# Substitutions in a minibinder against a nucleotidyltransferase substrate binding protein

Target sequence: MPRYILDGELDIEHLISARDFLAEALQEAETKLEIAGTIQAFEVCYELTWKTLKKVLFAYGVEASSARETFRLAAQQGWISNPKTWFVYLKKRNITVHEYQEQIMEKVYPVLPQFLKNLNSLIKKLEKL

Starting binder sequence: MFEELDEEEEELLEDFLQQLANGKNMSLEERFEDLKEQFREFLEFRREREERRERRRRRRRRR

Predicted starting complex, target first:
């Protein structure tokens, strides 16, 4: 089910689907196995977020070359309130790649509810474009 | 928030983590579809285990 923004120039369906899945996973997960899956949903959401923002910026004539630059520029546009919040999520995503599962559960999982809230706010901003 | 896993669950977790390590050749969209399928399987596995445990408890109570 497509979800177009920028007068039909960009479809953000995949980002919205990933957000919906993360929300479902956070509600349903109880075991370590389900939590591991939820953490992977976070990774997908994070990557789709900055890649979607990069595409939106490009449509505005702004080229971002990294996730950090992407969030900084998105904040300048008013789509997010503080890029440092999203820099924290970059650090959390790096933990999911480099750390063992127990440390990931300890350091990453507790921040996912707030990440979801911030992602929901961002998607609402994007949907108005 | 660590819940103990039995030996069968530990093997499923290890297989899942191995698949993630091997999935670097997949597109983000393919990884997402695969993840959704795997998560559904985790939930079903838990329900089946809970059903087996409940049936065993009912049999013991009827004795």

The target is a nucleotidyltransferase substrate binding protein from the endosymbiont GvMRE of Glomus versiforme, and the binder is a 63-residue miniprotein with two helices. Every structure and outcome here is computed, and none is a laboratory measurement.

The site is mostly helical. Target Phe21, Leu33 and Val44 offer nonpolar surface among small residues such as Ala25, Ala36, Gly37 and Ala41, with several glutamates nearby. The binder's N-terminal loop starts out beside target Lys32 and Met105, and its first helix runs from target Leu33 to Gln40. Its second helix crosses target Phe21 and brings binder Arg46 into salt bridges with target Glu30 and Glu34. Each mutant is made from the running best and compared with it, beginning with the starting design.

1. E9R and F39L change both helices. Binder Glu9 only grazes target Leu33, while Phe39, in the second helix, lies against target Phe21, Ala25, Glu28, Glu34 and Gly37. The mutant ranks worse and is dropped. It cannot be placed reliably on the target, so there are no new contacts to read. Leucine may be too small to cover the surface under the ring, though the charge reversal could also contribute.

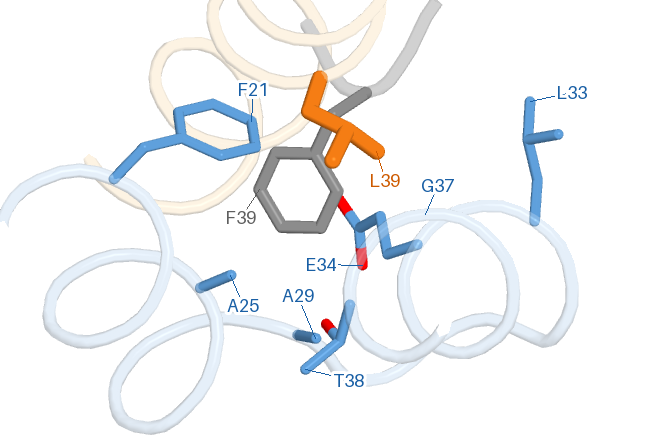
F39L near target Phe21, Ala25, Glu34 and Gly37, with the old side chain in gray, the new one in orange and target residues in blue. Only one of the repeated predictions is pictured each time, with dashes for its possible hydrogen bonds; a bond that most other predictions lack is treated as absent in the text.

2. F2P replaces a loop phenylalanine that touches target Lys32 and Met105, and L20V shortens a first-helix residue resting on target Gln40. This mutant is predicted to bind far better and becomes the running best. Pro2 keeps both partners and adds target Thr31 and Ile35, while Val20 stays on Gln40. Proline restricts the backbone and may settle the loop against the target, but its share cannot be separated from the valine's.

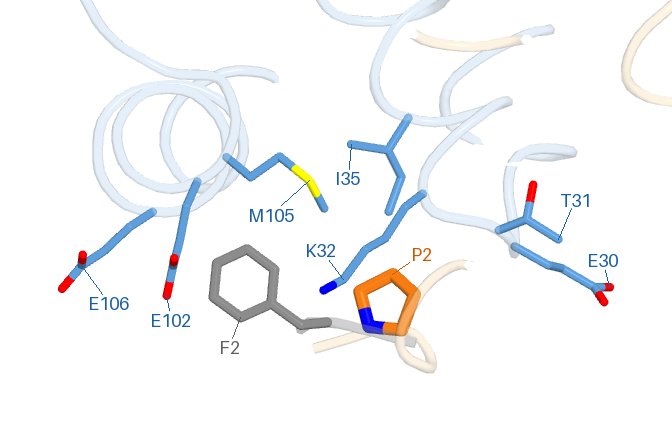
F2P beside target Thr31, Lys32, Ile35 and Met105.

3. L12R puts a charge on a first-helix position that contacts target Leu33, and F45Y adds a hydroxyl to a second-helix ring with no consistent partner. Predicted binding is essentially unchanged, and neither is kept. Arg12 still meets target Leu33, plausibly through the aliphatic part of its side chain, and Tyr45 remains unengaged.

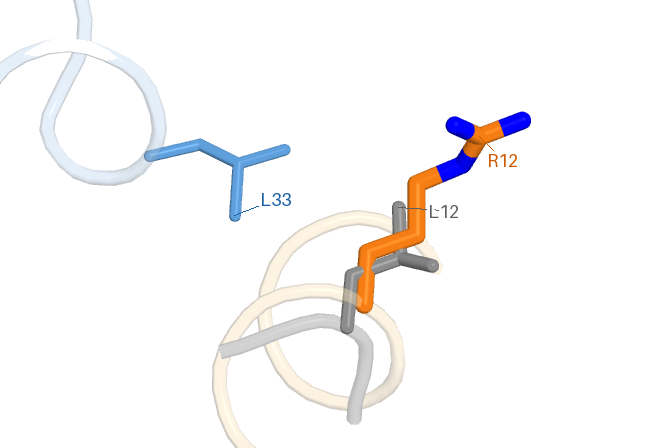
L12R next to target Leu33.

4. E3A trims a loop residue that just brushes target Lys32. L35F enlarges a second-helix residue seated among target Phe21, Gly37, Gln40 and Ala41. The pair is predicted to be strongly deleterious and is discarded. No dependable complex emerges. The likelier cause is a rigid ring crowding a space that fits leucine, although the loop substitution is not tested alone.

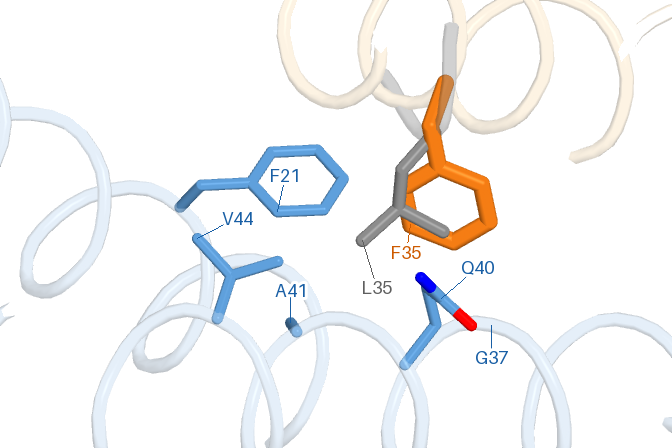
L35F among target Phe21, Gly37, Gln40, Ala41 and Val44.

5. E10K reverses a first-helix charge that has no regular contact with the target. F32L shrinks a second-helix side chain lying on target Ser17, Ala18, Phe21 and Val44. Predicted binding is improved, and both carry forward. Leu32 keeps the same neighbours, and binder Lys36 gains a hydrogen bond to target Ser17. Binder Phe39 trades target Gly37 for Ala29, and binder Leu28 leaves target Val44. A smaller residue at 32 may let the helix seat more comfortably, and the added lysine may suit an acidic site.

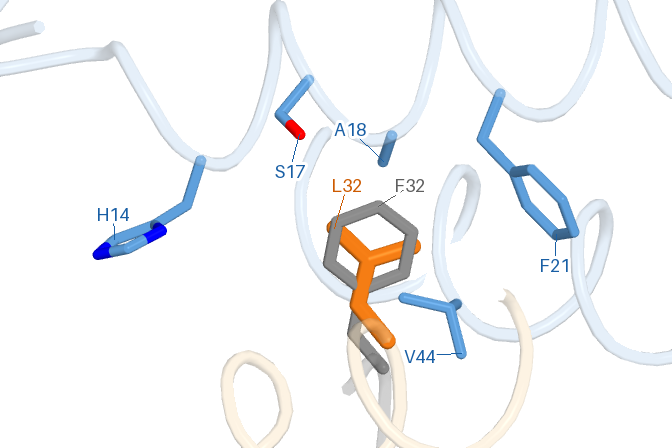
F32L facing target Ser17, Ala18, Phe21 and Val44.

6. P2N removes the proline from target Glu30, Thr31, Lys32 and Ile35, while F16Y alters the first-helix ring over target Ala36, Gly37 and Gln40. The result is expected to be a weaker binder and is set aside. Asn2 makes no lasting contact, and binder Met1, Leu5 and Leu17 lose target Met105, Lys32 and Gln101, respectively. Tyr16 touches target Ala36 and hydrogen bonds to its backbone, but gives up Gly37 and Gln40. The new bond apparently does not repay the lost packing.

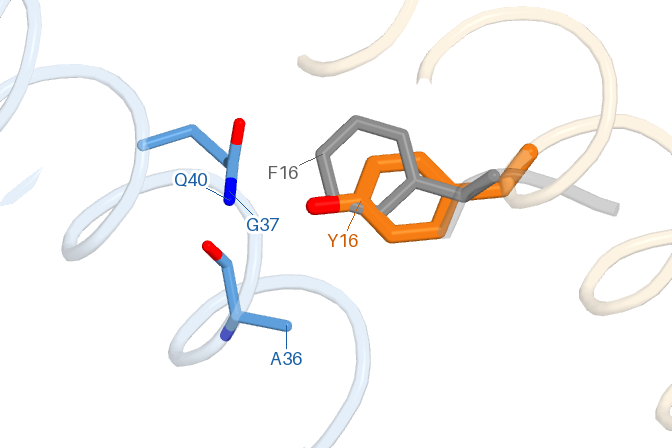
F16Y over target Ala36, Gly37 and Gln40.

7. R31E and L43I both fall in the second helix, where Arg31 forms a salt bridge with target Glu43 and Leu43 leans on target Glu28 and Glu34. Predicted binding is reduced, so the running best stands. Ile43 retains its partners, whereas Glu31 loses the bridge and only skims target Gln40 and Val44. Placing an acid near another acid is a plausible cost, as is isoleucine's lower helix propensity.

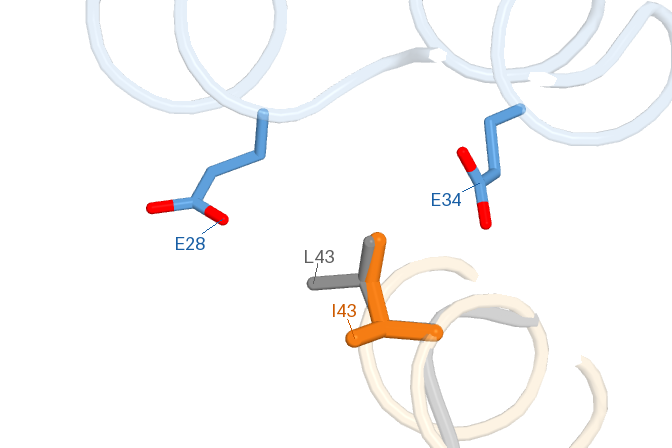
L43I alongside target Glu28 and Glu34.

8. F39W enlarges the ring lying on target Phe21, Ala25, Glu28, Ala29 and Glu34. R57A removes a charge late in the second helix, where there is no persistent contact. The combination is predicted to be neutral and is not retained. Trp39 covers the same residues, adds target Gly37 and hydrogen bonds to Glu28, but binder Pro2 loses target Glu30 and binder Leu43 loses target Glu28. There seems to be room for a larger aromatic, with gains and losses roughly cancelling.

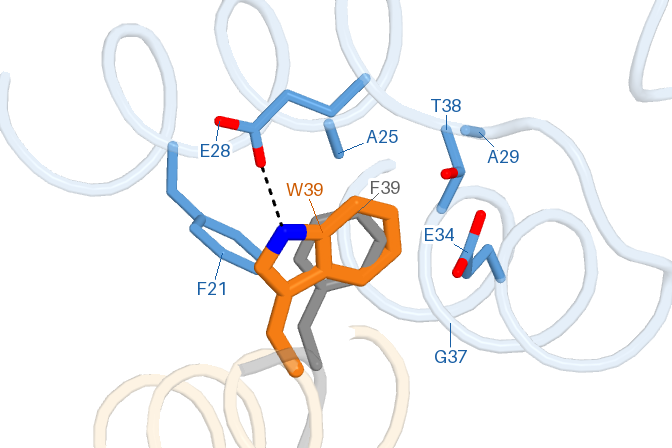
F39W against target Phe21, Ala25, Glu28, Ala29, Glu34 and Gly37.

9. E3R reverses the loop charge at the fringe of target Lys32, and L12K replaces a leucine on target Leu33. The mutant ranks better and takes over as the running best. Arg3 is just as marginal and Lys12 still lies on Leu33, so the contacts do not explain the gain. A more positive binder may complement the target's glutamates, although the earlier mutant carrying Arg12 shows no such benefit.

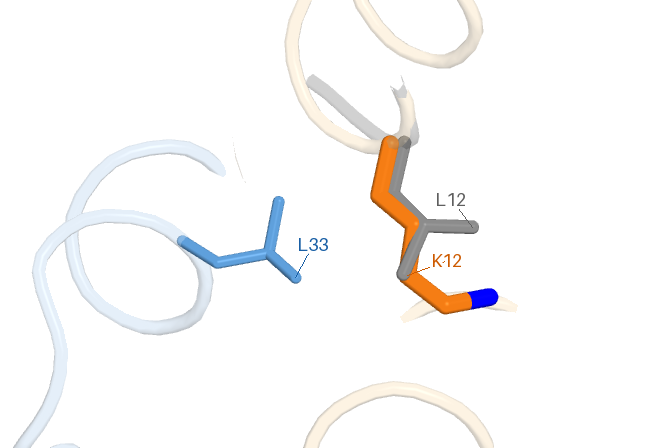
L12K next to target Leu33.

10. R31N replaces the arginine paired with target Glu43, and F39Q puts an amide in place of the ring spanning target Phe21, Ala25, Glu28, Ala29 and Glu34. This mutant is predicted to bind far worse and is dropped. Asn31 has only a glancing contact with target Val44, and Gln39 keeps Phe21 alone. Both losses probably matter, and together with the leucine and tryptophan mutants this suggests that position 39 needs a broad aromatic face.

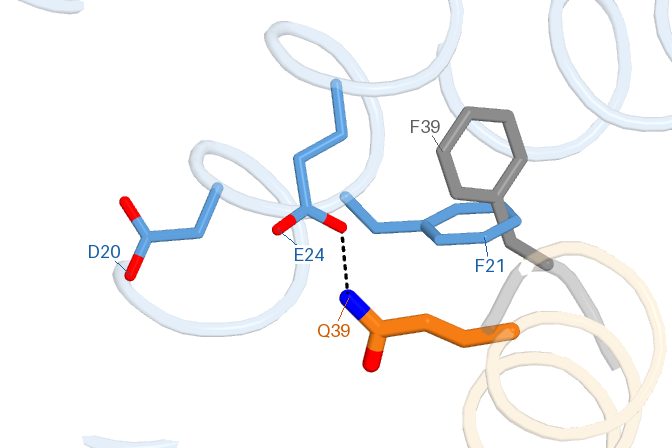
F39Q near target Asp20, Phe21 and Glu24, with the old binder laid onto the new pose.

11. F16M exchanges the ring on target Ala36, Gly37 and Gln40 for a flexible chain. K36R changes the second-helix lysine that hydrogen bonds to target Ser17 and lies along Phe21. Predicted binding is sharply reduced, and neither is kept. Arg36 stays on Phe21, bonds to the Ser17 backbone and gains a salt bridge with target Glu24. However, Met16 loses target Gly37, binder Val20 loses Gln40, and binder Leu35 loses Gly37 and Ala41. The central packing appears to loosen, which either substitution could cause.

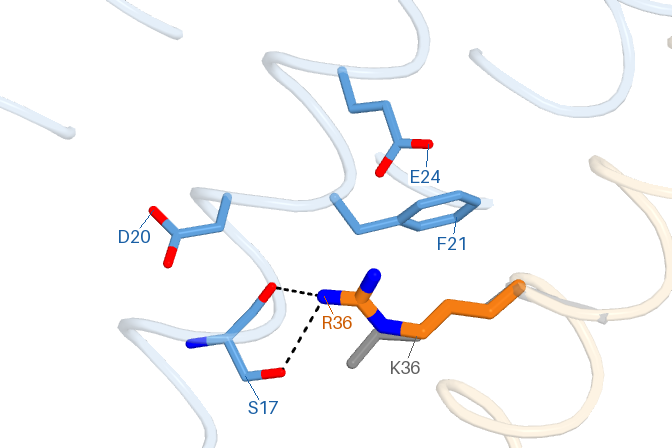
K36R with target Ser17, Asp20, Phe21 and Glu24.

12. L32V and K36Y alter adjacent turns of the second helix, where Leu32 touches target Ser17, Ala18, Phe21 and Val44, and Lys36 shares Ser17 and Phe21. The mutant ranks far worse and is discarded. Its position on the target is too uncertain to assign contacts. Short, branched valine may fail to reach the surface, and tyrosine may be too bulky for the lysine's place.

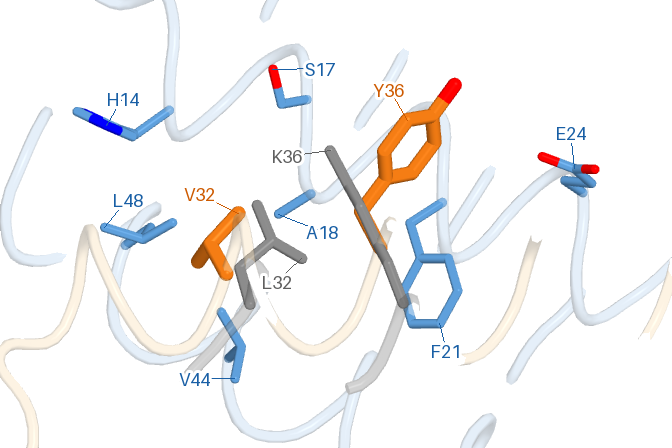
L32V and K36Y opposite target Ser17, Ala18, Phe21, Glu24 and Val44.

13. K24M changes a residue between the helices that has no stable partner, and F42M replaces a second-helix ring on target Leu33 and Glu34. The mutant ranks about level with the running best, which stays. Met42 holds both contacts and reaches target Gly37 as binder Leu35 loses it, while binder Leu28 picks up target Lys51. Position 42 does not seem to require an aromatic.

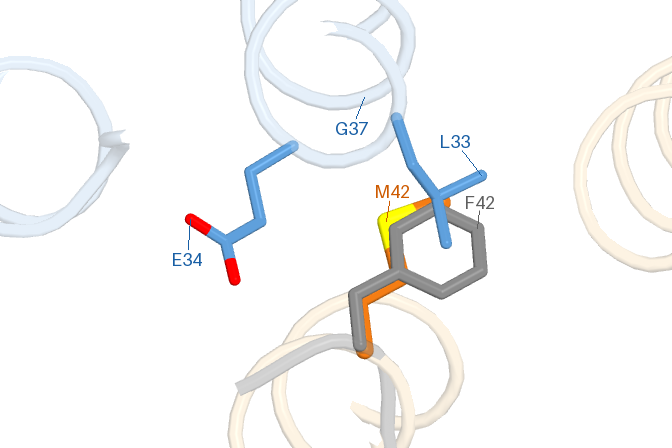
F42M beside target Leu33, Glu34 and Gly37.

14. L28M and E29V sit at the start of the second helix, with Leu28 against target Glu47 and Leu48, and Glu29 against target His14. Together they are predicted to be deleterious and are left behind. The old contacts persist, Met28 adds target Val44, and binder Arg31 gains a hydrogen bond to target Gln40, so the interface offers no clear explanation. Valine may suit this helical turn less well than glutamate.

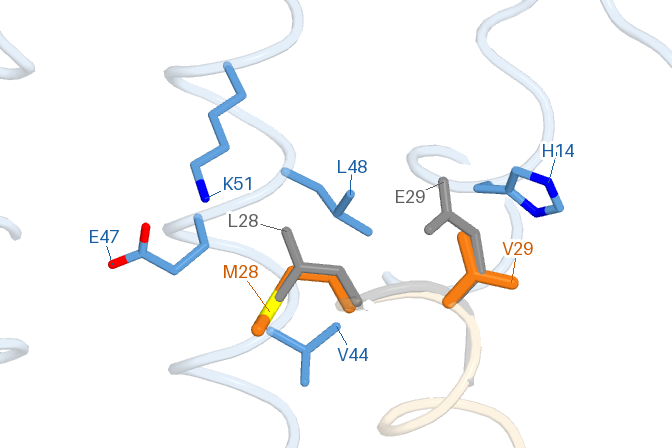
L28M and E29V near target His14, Val44, Glu47 and Leu48.

15. M1L changes the first residue, which at this stage has no steady hold on the target, and F42L replaces the ring on target Leu33 and Glu34. The mutant is expected to be a stronger binder, and both are kept. Leu1 settles on target Met105 and Glu106, while Leu42 retains only Leu33. Binder Leu5 and Glu9 also engage Leu33, and binder Lys24 forms a salt bridge with target Glu43. Binder Leu35, Phe39 and Arg46 lose target Gly37, Ala29 and Thr31, respectively. A better anchored N-terminus may outweigh those losses, though neither substitution is isolated.

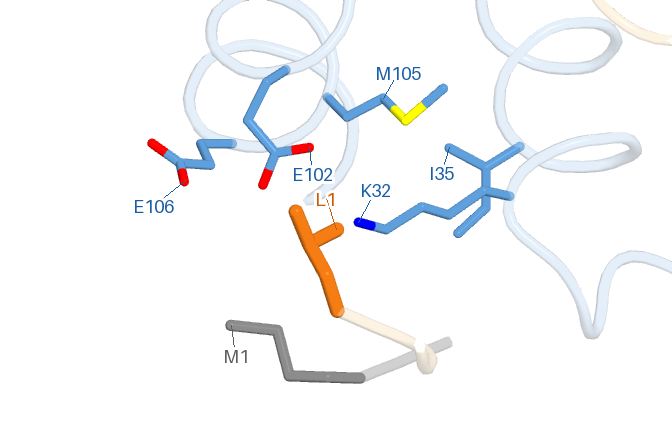
M1L by target Lys32, Ile35, Met105 and Glu106.

16. L13M and L17F replace first-helix leucines that touch target Leu33 and Gln101, respectively. The mutant is predicted to bind worse and is not carried forward. Met13 adds target Lys32 and Ala36, Phe17 also reaches Ala36, and binder Leu42 and Arg46 regain target Glu34 and Thr31. These additions do not account for the result, and they show that touching more of the target need not mean a better fit.

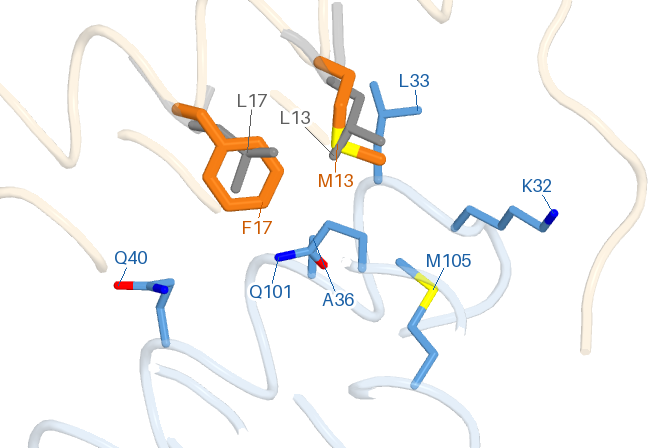
L13M and L17F facing target Lys32, Leu33, Ala36 and Gln101.

17. R3I replaces the loop arginine that scarcely reaches target Lys32, and K36E reverses the charge of the lysine on target Ser17 and Phe21. The mutant ranks worse, leaving the running best in place. Ile3 lies against target Glu102 and Met105, with a backbone hydrogen bond to Glu102. Meanwhile, binder Pro2 leaves target Thr31 and Ile35, and binder Glu4 loses its salt bridge with target Lys32. Glu36 keeps Phe21 but not the bond to Ser17. The shifted loop, the lost bond or both could be responsible.

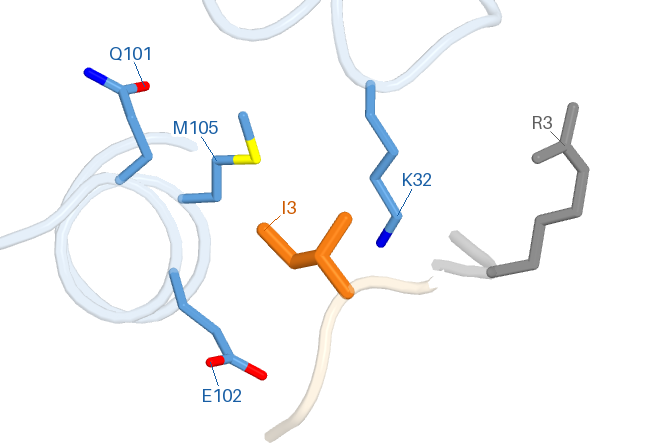
R3I near target Lys32, Gln101, Glu102 and Met105, with the old binder laid onto the new pose.

The overall best is mutant 15, which carries M1L, F2P, E3R, E10K, L12K, L20V, F32L and F42L. It ranks far better than the starting design, and its interface is predicted with confidence.

Final binder sequence: LPRELDEEEKEKLEDFLQQVANGKNMSLEERLEDLKEQFRELLEFRREREERRERRRRRRRRR

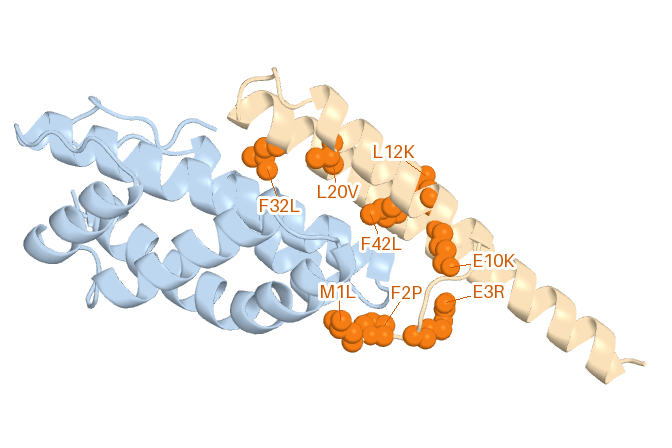
The whole final complex, with the target in pale blue, the binder in pale orange and the side chains that differ from the start as orange spheres.

The predictions favor a closely fitted nonpolar core over target Phe21 and the stretch from Ala36 to Val44, although every preference is inferred from paired substitutions. On the binder, that means an aromatic at 39, phenylalanine at 16 and leucines at 32 and 35. They also favor Leu1 and Pro2 holding the binder's N-terminus against target Met105, Lys32 and Ile35. The rim around target Leu33 is more tolerant, accepting long basic side chains at binder position 12 and leucine or methionine at 42.

Around that core, the favored design presents basic residues: binder Lys36 to target Ser17, Arg46 to target Glu30 and Glu34, and Arg31 or, in the final complex, Lys24 to target Glu43. The predictions argue against a smaller or polar residue at binder position 39, a ring at 35, valine at 32, acids at 31 or 36, and new hydrogen bonds or salt bridges that come at the expense of central packing.